Target, a thioredoxin domain-containing protein from Bacteroidota: MKYFALFAFTVLFSLQIQAQKVVVYDNYTALEKAVLSDVNTTYVVNFWATWCAPCVKELPHFEQLNSENKKVKVVLVSLDFQNQYEAKLLPFLKKKDIKSEVVLLTDKDYNTWLPAVDKDWSGSIPATLIIKNGKKVFVEKMFASYDELNQYVNSTIN

Starting minibinder: LNEAEKEMLEDVKETMDPEDYEEQRSNFLDLAEEQEENADKLDFEIIPEKDENGGWGMKLKQKPR

Computed backbone of the complex, before any changes:
Amino acid sequence: MKYFALFAFTVLFSLQIQAQKVVVYDNYTALEKAVLSDVNTTYVVNFWATWCAPCVKELPHFEQLNSENKKVKVVLVSLDFQNQYEAKLLPFLKKKDIKSEVVLLTDKDYNTWLPAVDKDWSGSIPATLIIKNGKKVFVEKMFASYDELNQYVNSTIN
Amino acid sequence: LNEAEKEMLEDVKETMDPEDYEEQRSNFLDLAEEQEENADKLDFEIIPEKDENGGWGMKLKQKPR
């Protein structure tokens, strides 16, 4: 009897291992609720994009922070466009071996969500939002080193 | 590309490995093309801007009406 065809299907499943997917949010409030809302977690939120050279230069510092500072969780919020998700963002994350949580924010209502992050935000990236116990501290700065980033974060959360 | 965009790319070129620079240049040019192709649908633009210390950032700026 011809049962060999049924067993061949099991081999094909091993070929579909994909890289980590990035959840897409088209609304900042939904992102904040889904990703940044655990009251027992201190978040270090980095706003960036693959087209932002100063953002990319500082990313290794945030990766080191996520792996070495056990007091915080790093969340990388990409502002890449939706049509750049598969073409730019996912390949970039794979090439750089990014381990921190990454989400894509495609909220086009910048006049609403930028002030919701911080009322005085100029709209420039890189920018960092630190959330501890619901309290927020925001800085528009490229961190030049891990030590500078880590000291700033520790001074802010203590 | 306008003058600020050219200046940013030249500054970035001086501080990055050649392969990383070419990737960033390509990504920036793709951003510029996306903004031109959707100019009538967008009420903002993304532009390079220097801070008071001479560091570069990318700013979401409301378009003139």

Each binding outcome was judged from a predicted structure, so structures and outcomes alike were computed rather than measured.

## Step 1

D20Q, E23R, N27M and L60Q were made in the starting design, the initial template. Binder Asp20 and Glu23 had formed salt bridges with target Lys96 and Lys95, respectively. Binder Asn27 had contacted target Thr50, Trp51 and Lys88, and binder Leu60 had met target Tyr110 and Gly123.

Bearing these mutations, the binder was predicted to bind far less strongly, and the template was kept. No reliable pose emerged to explain the loss, although an arginine near a lysine and a polar replacement for leucine were plausible liabilities.

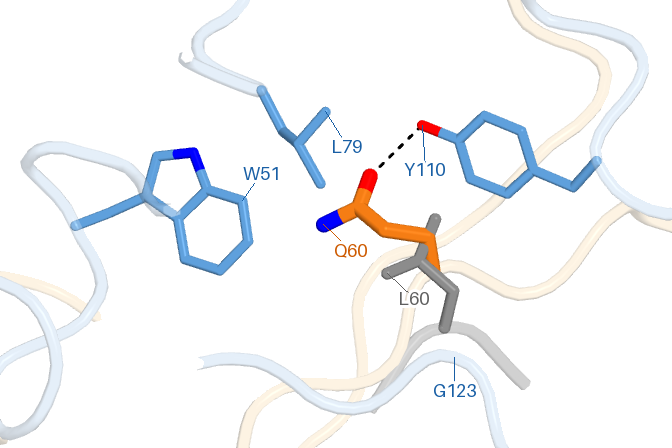
L60Q near target Trp51, Leu79, Tyr110 and Gly123, with the old side chain gray, the new one orange and target residues blue. These views use one predicted model apiece and draw its polar contacts as dashes; the description keeps to bonds found in a majority of the models.

## Step 2

G57S and K61V altered the binder's second strand, where Gly57 had grazed target Pro54 and Ile125 and position 61 had no persistent contact.

Once they were introduced, the design became a tighter binder in the prediction and served as the new template. Binder Ser57 additionally brushed target Ser124, and binder Ser26 gained a hydrogen bond to target Lys88. Both replacements may have stabilized the strand, but their effects were not separated.

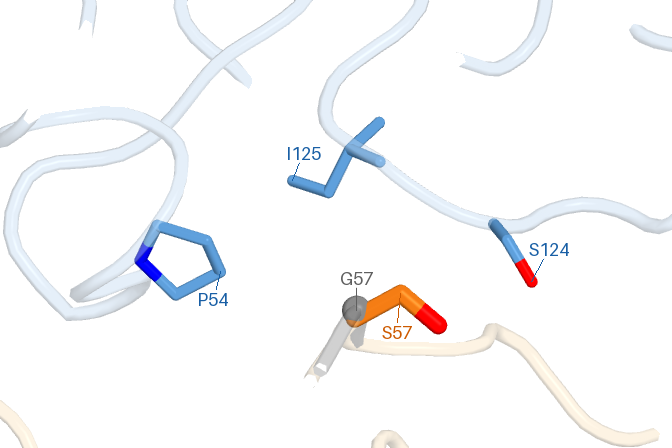
G57S beside target Pro54, Ser124 and Ile125.

## Step 3

V12Y and E34S changed the binder's first and second helices, respectively. Position 12 had rested against target Ala53, and position 34 had contacted target Phe81 and hydrogen-bonded to target Asn83.

The computed verdict was neutral, and neither mutation was retained. Both new residues kept the same partners, which probably explained the tolerance, although binder Asp20 lost its salt bridge.

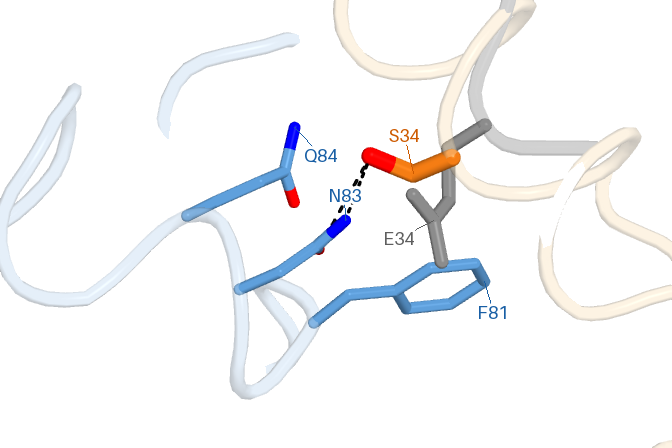
E34S beside target Phe81, Asn83 and Gln84.

## Step 4

D20A, L31I, E34F and S57Q were combined. Binder Asp20 had paired with target Lys96, binder Leu31 had covered target Trp51 and Phe81, binder Glu34 had met target Phe81 and Asn83, and binder Ser57 had made only glancing contacts.

Introducing the set decreased predicted affinity, and it was discarded. Binder Gln57 hydrogen-bonded to target Ser124, and positions 31 and 34 kept their aromatic partners, but the links to target Lys96 and Asn83 disappeared. Contacts also shifted along both helices, so no single cause could be assigned.

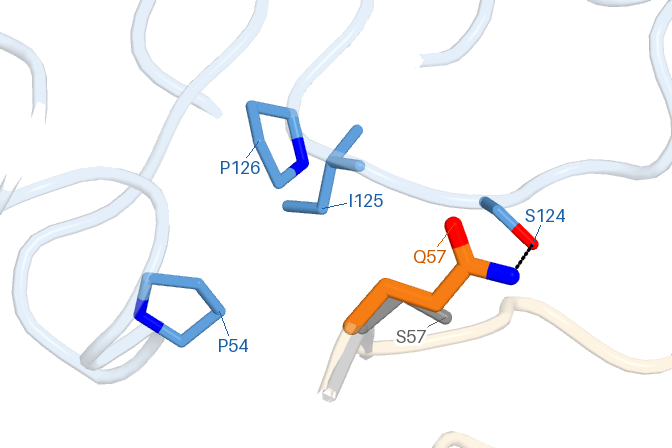
S57Q beside target Pro54, Ser124, Ile125 and Pro126.

## Step 5

F28W, L31F, E34F and I46L changed the binder surface facing target Trp51 and Phe81. Binder Leu31 and Ile46 had touched both rings, Phe28 had grazed the tryptophan, and Glu34 had lain against the phenylalanine.

Together, the mutations were predicted to be detrimental to binding and were dropped. Binder Trp28 settled against target Trp51, but binder Leu46 missed target Phe81, and binder Asn27 lost its packing against target Thr50 and Trp51. The added bulk may have crowded an already occupied patch.

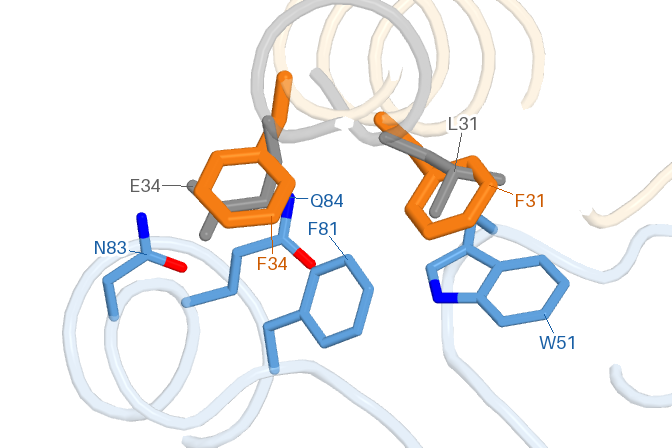
L31F and E34F beside target Trp51, Phe81, Asn83 and Gln84.

## Step 6

N27D was paired with E49H. Binder Asn27, in the second helix, had hydrogen-bonded to the target's Thr50 backbone and Lys88 while lying against its Thr50 and Trp51. Binder Glu49 had only skimmed target Ser124.

With these mutations, the binder was expected to bind less strongly, and the template stood. Binder Asp27 formed a salt bridge with target Lys88 but lost target Thr50, while binder His49 made no lasting contact. Aspartate cannot donate a side-chain hydrogen bond to a backbone carbonyl, which may have outweighed the new charge pair.

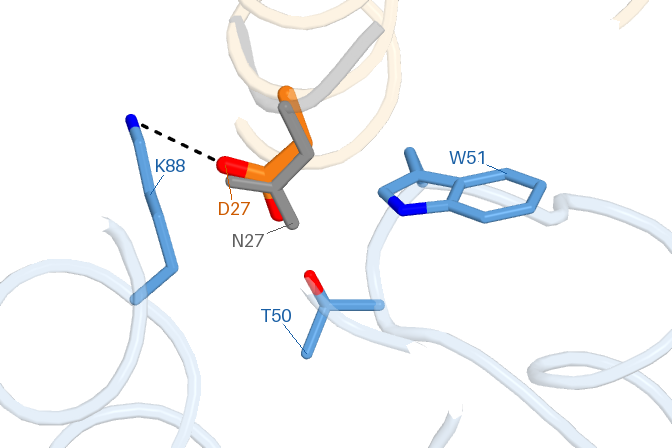
N27D beside target Thr50, Trp51 and Lys88.

## Step 7

L31Y alone replaced the binder leucine that had sat against target Trp51 and Phe81.

Once it was introduced, the design became a weaker binder in the model, so leucine was kept. The tyrosine still reached both rings, but binder Asn27 lost its bond to the target Thr50 backbone and its packing against target Trp51, and binder Ile46 lost target Phe81. An aromatic ring here was probably large enough to displace its neighbors.

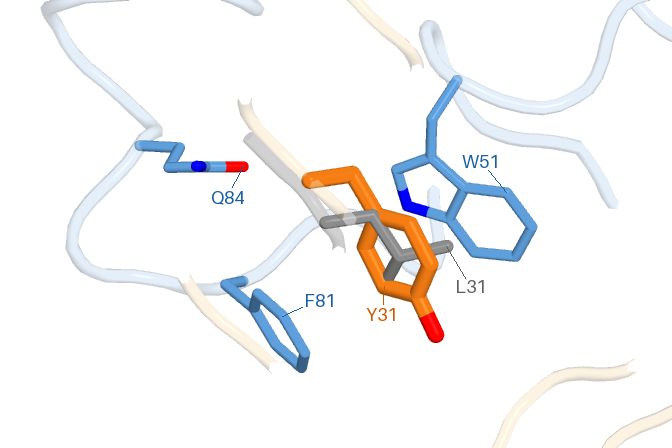
L31Y beside target Trp51, Phe81 and Gln84.

## Step 8

Q24V and M58Q were made together. Binder Gln24 had hydrogen-bonded to the target backbone at Thr50 and Ala53 and lain against target Ala53 and Val56. Binder Met58 had covered target Trp51 and Cys52, pairing its backbone with target Ile125.

The predicted verdict was a loss, and the template was unchanged. Binder Val24 kept the packing without the hydrogen bonds, while binder Gln58 kept methionine's partners and added a bond to the target Ala53 backbone. Burying a polar amide at position 58 may have been costly, although this step alone could not separate the mutations.

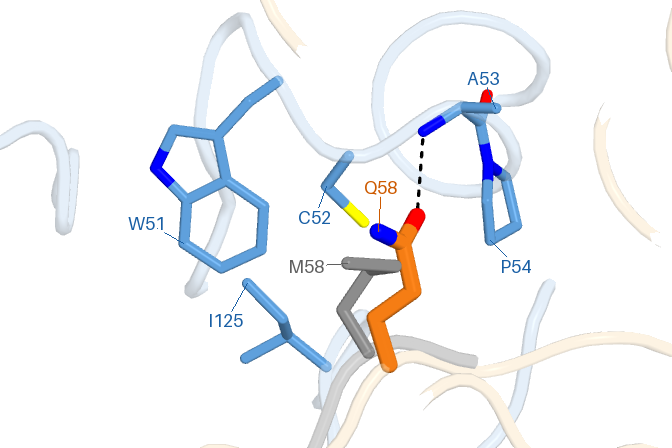
M58Q beside target Trp51, Cys52, Ala53, Pro54 and Ile125.

## Step 9

S26Y and D30W replaced binder residues that had held target Lys88 through a hydrogen bond and a salt bridge, respectively.

Introducing the pair lowered computed affinity, and it was not carried forward. Binder Tyr26 merely leaned against the lysine, and binder Trp30 contacted target Gln84 instead. The rings were probably poor substitutes for polar partners of a charged amine.

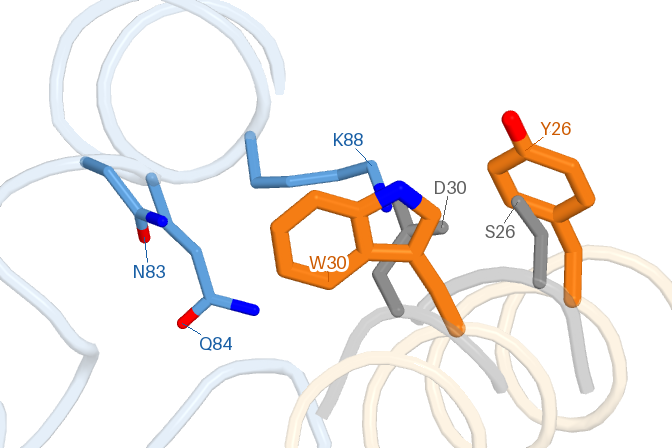
S26Y and D30W beside target Asn83, Gln84 and Lys88.

## Step 10

L42Y changed a binder loop residue that had made no sustained contact with the target.

The mutation was predicted to be neutral for binding and was not retained. The tyrosine reached target Phe81, but several binder residues already touched that ring, perhaps leaving little to gain.

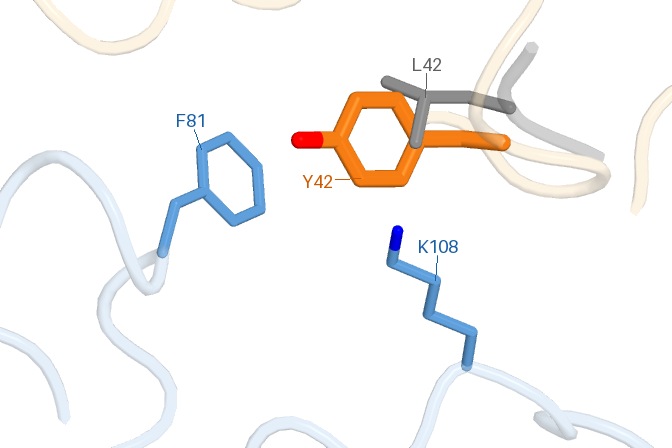
L42Y beside target Phe81 and Lys108.

## Step 11

Q24V was made alone, replacing the second-helix glutamine that had bonded to the backbone of target Thr50 and Ala53 and rested against target Ala53 and Val56.

Bearing this mutation, the binder was predicted to bind far more strongly and became the template. Valine retained the nonpolar contacts, binder Met16 gained target Ala53, and binder Asn27 added a hydrogen bond to target Thr50 and packing against target Lys88. Binder Lys59 lost target Ser122 and Ser124. A compact hydrophobic side chain probably seated the helix better on this nonpolar patch. The result also identified M58Q as the harmful mutation in step 8.

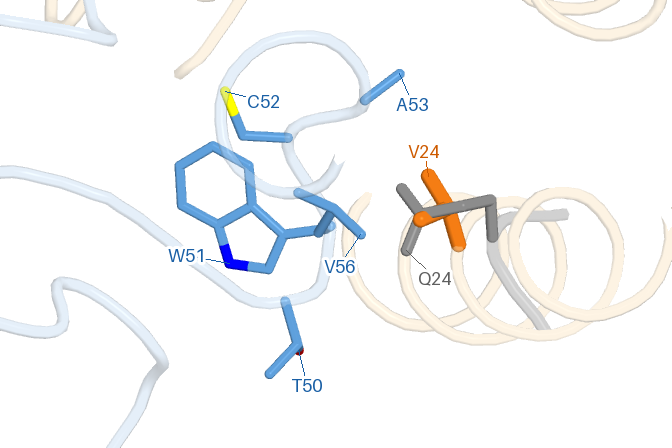
Q24V beside target Thr50, Trp51, Cys52, Ala53 and Val56.

## Step 12

N27F, F44W, M58F and Q62L were combined. Binder Asn27 had bonded to target Thr50 and Lys88, and binder Gln62 to the target backbone at Lys108, Tyr110 and Asn111. Binder Phe44 had touched target Phe81, Lys108 and Tyr110, and binder Met58 had covered target Trp51 and Cys52.

With the set in place, the design became a much weaker binder in the prediction and was discarded. Binder Phe58 added target Pro54, but binder Trp44 kept only target Phe81, and positions 27 and 62 lost their hydrogen bonds. Removing those polar anchors probably contributed, though no mutation was isolated.

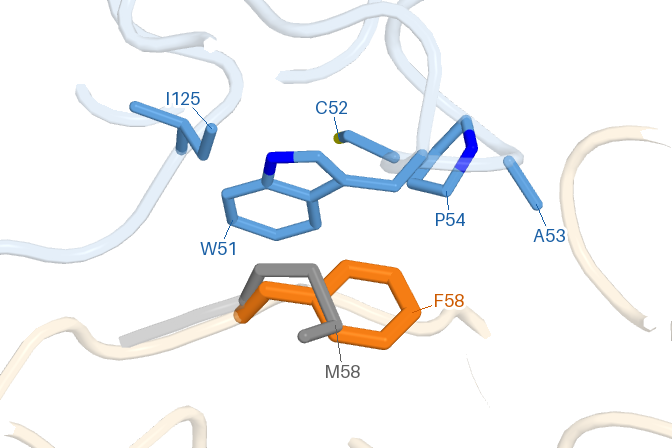
M58F beside target Trp51, Cys52, Ala53, Pro54 and Ile125.

## Step 13

T15V, E23T, E34Y and V61I were made together. Binder Thr15 had hydrogen-bonded to target Lys57, and binder Glu23 had touched target Phe92 and paired with target Lys95. Binder Glu34 had met target Phe81 and Asn83, and binder Val61 had grazed target Tyr110.

The computed verdict was a gain, and all four entered the template. Binder Thr23 and Tyr34 kept their phenylalanine partners, binder Val15 and Ile61 made only light contact, and binder Asp20 gained target Val56. The replaced residues' polar bonds were lost, so the contacts did not readily explain the improvement.

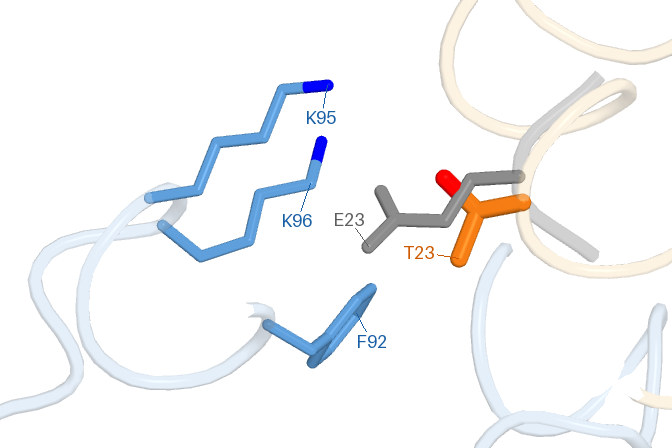
E23T beside target Phe92, Lys95 and Lys96.

## Step 14

I61K restored the binder's original lysine at a strand position that had only brushed target Tyr110.

Introducing it left predicted affinity essentially unchanged, and isoleucine stayed. Lysine made the same marginal contact, suggesting that this side chain mattered little to the interface.

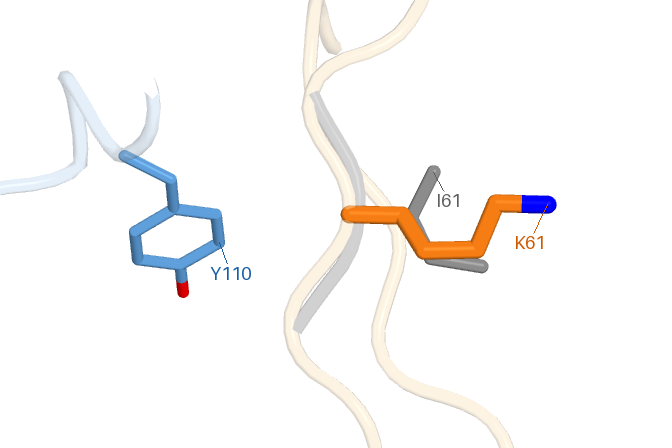
I61K beside target Tyr110.

## Step 15

Y34W enlarged the binder side chain that had rested against target Phe81.

Applied to the template, it was predicted to be neutral for binding, and tyrosine was kept. Tryptophan met the same ring and found no further partner, so its extra surface apparently went unused.

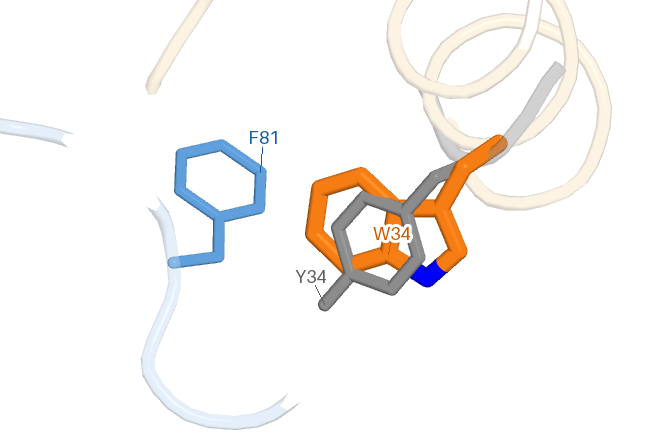
Y34W beside target Phe81.

## Step 16

V15K, T23V, F28I and L31F altered both helices. Binder Val15 and Phe28 had skimmed target Lys57 and Trp51, respectively. Binder Thr23 had touched target Phe92, and binder Leu31 had bridged target Trp51 and Phe81.

Carrying these mutations, the binder was expected to bind far less strongly, and the template was retained. The backbone of binder Lys15 bonded to target Lys57, and positions 23 and 28 kept their contacts. However, binder Phe31 lost target Trp51, and binder Glu19, Asn27 and Tyr34 each lost packing. This was consistent with a poor aromatic fit at position 31, although the other mutations may have contributed.

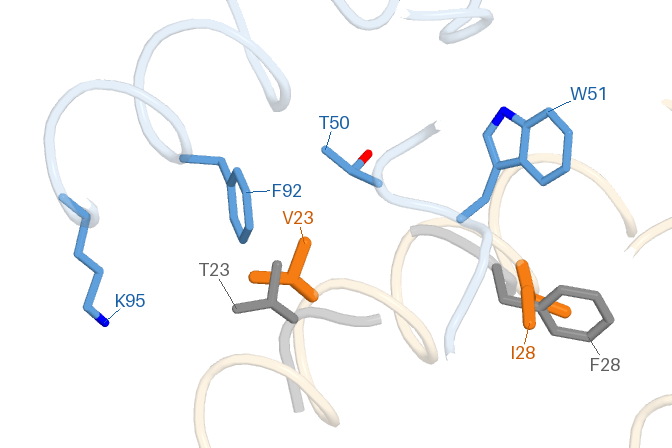
T23V and F28I beside target Thr50, Trp51, Phe92 and Lys95.

## Final design and target preferences

Best design overall: LNEAEKEMLEDVKEVMDPEDYETVRSNFLDLAEYQEENADKLDFEIIPEKDENGGWSMKLIQKPR

This design carried T15V, E23T, Q24V, E34Y, G57S and K61I and was predicted to bind far more strongly than the starting minibinder, with a confidently modelled interface.

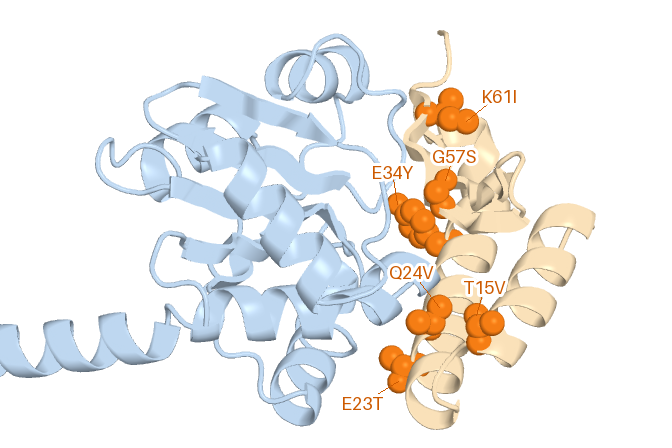
The final complex, with the target pale blue, the binder pale orange and side chains differing from the start shown as orange spheres.

The predictions favored moderately sized hydrophobic side chains at the center of the interface. Valine at binder position 24, against target Trp51, Ala53 and Val56, gave the clearest gain. Binder Leu31 and Ile46 covered target Trp51 and Phe81, binder Met58 covered target Trp51 and Cys52, and binder Phe44 and Leu60 met target Tyr110.

The favored designs also preserved specific polar contacts. Binder Asn27 bonded to target Thr50 and Lys88, binder Asp30 paired with the same lysine, and binder Gln62 held the target backbone at Lys108, Tyr110 and Asn111. Binder positions 58 and 60 made backbone bonds to target Ile125 and Gly123, while binder Glu19 and Asp20 complemented target Lys95 and Lys96.

Binder positions 12, 34, 42 and 61 tolerated some variation. The predictions argued against an aromatic ring at position 31 and glutamine at 58 and, on the weaker evidence of combined mutations, against removing the polar bonds at 26, 27, 30 and 62.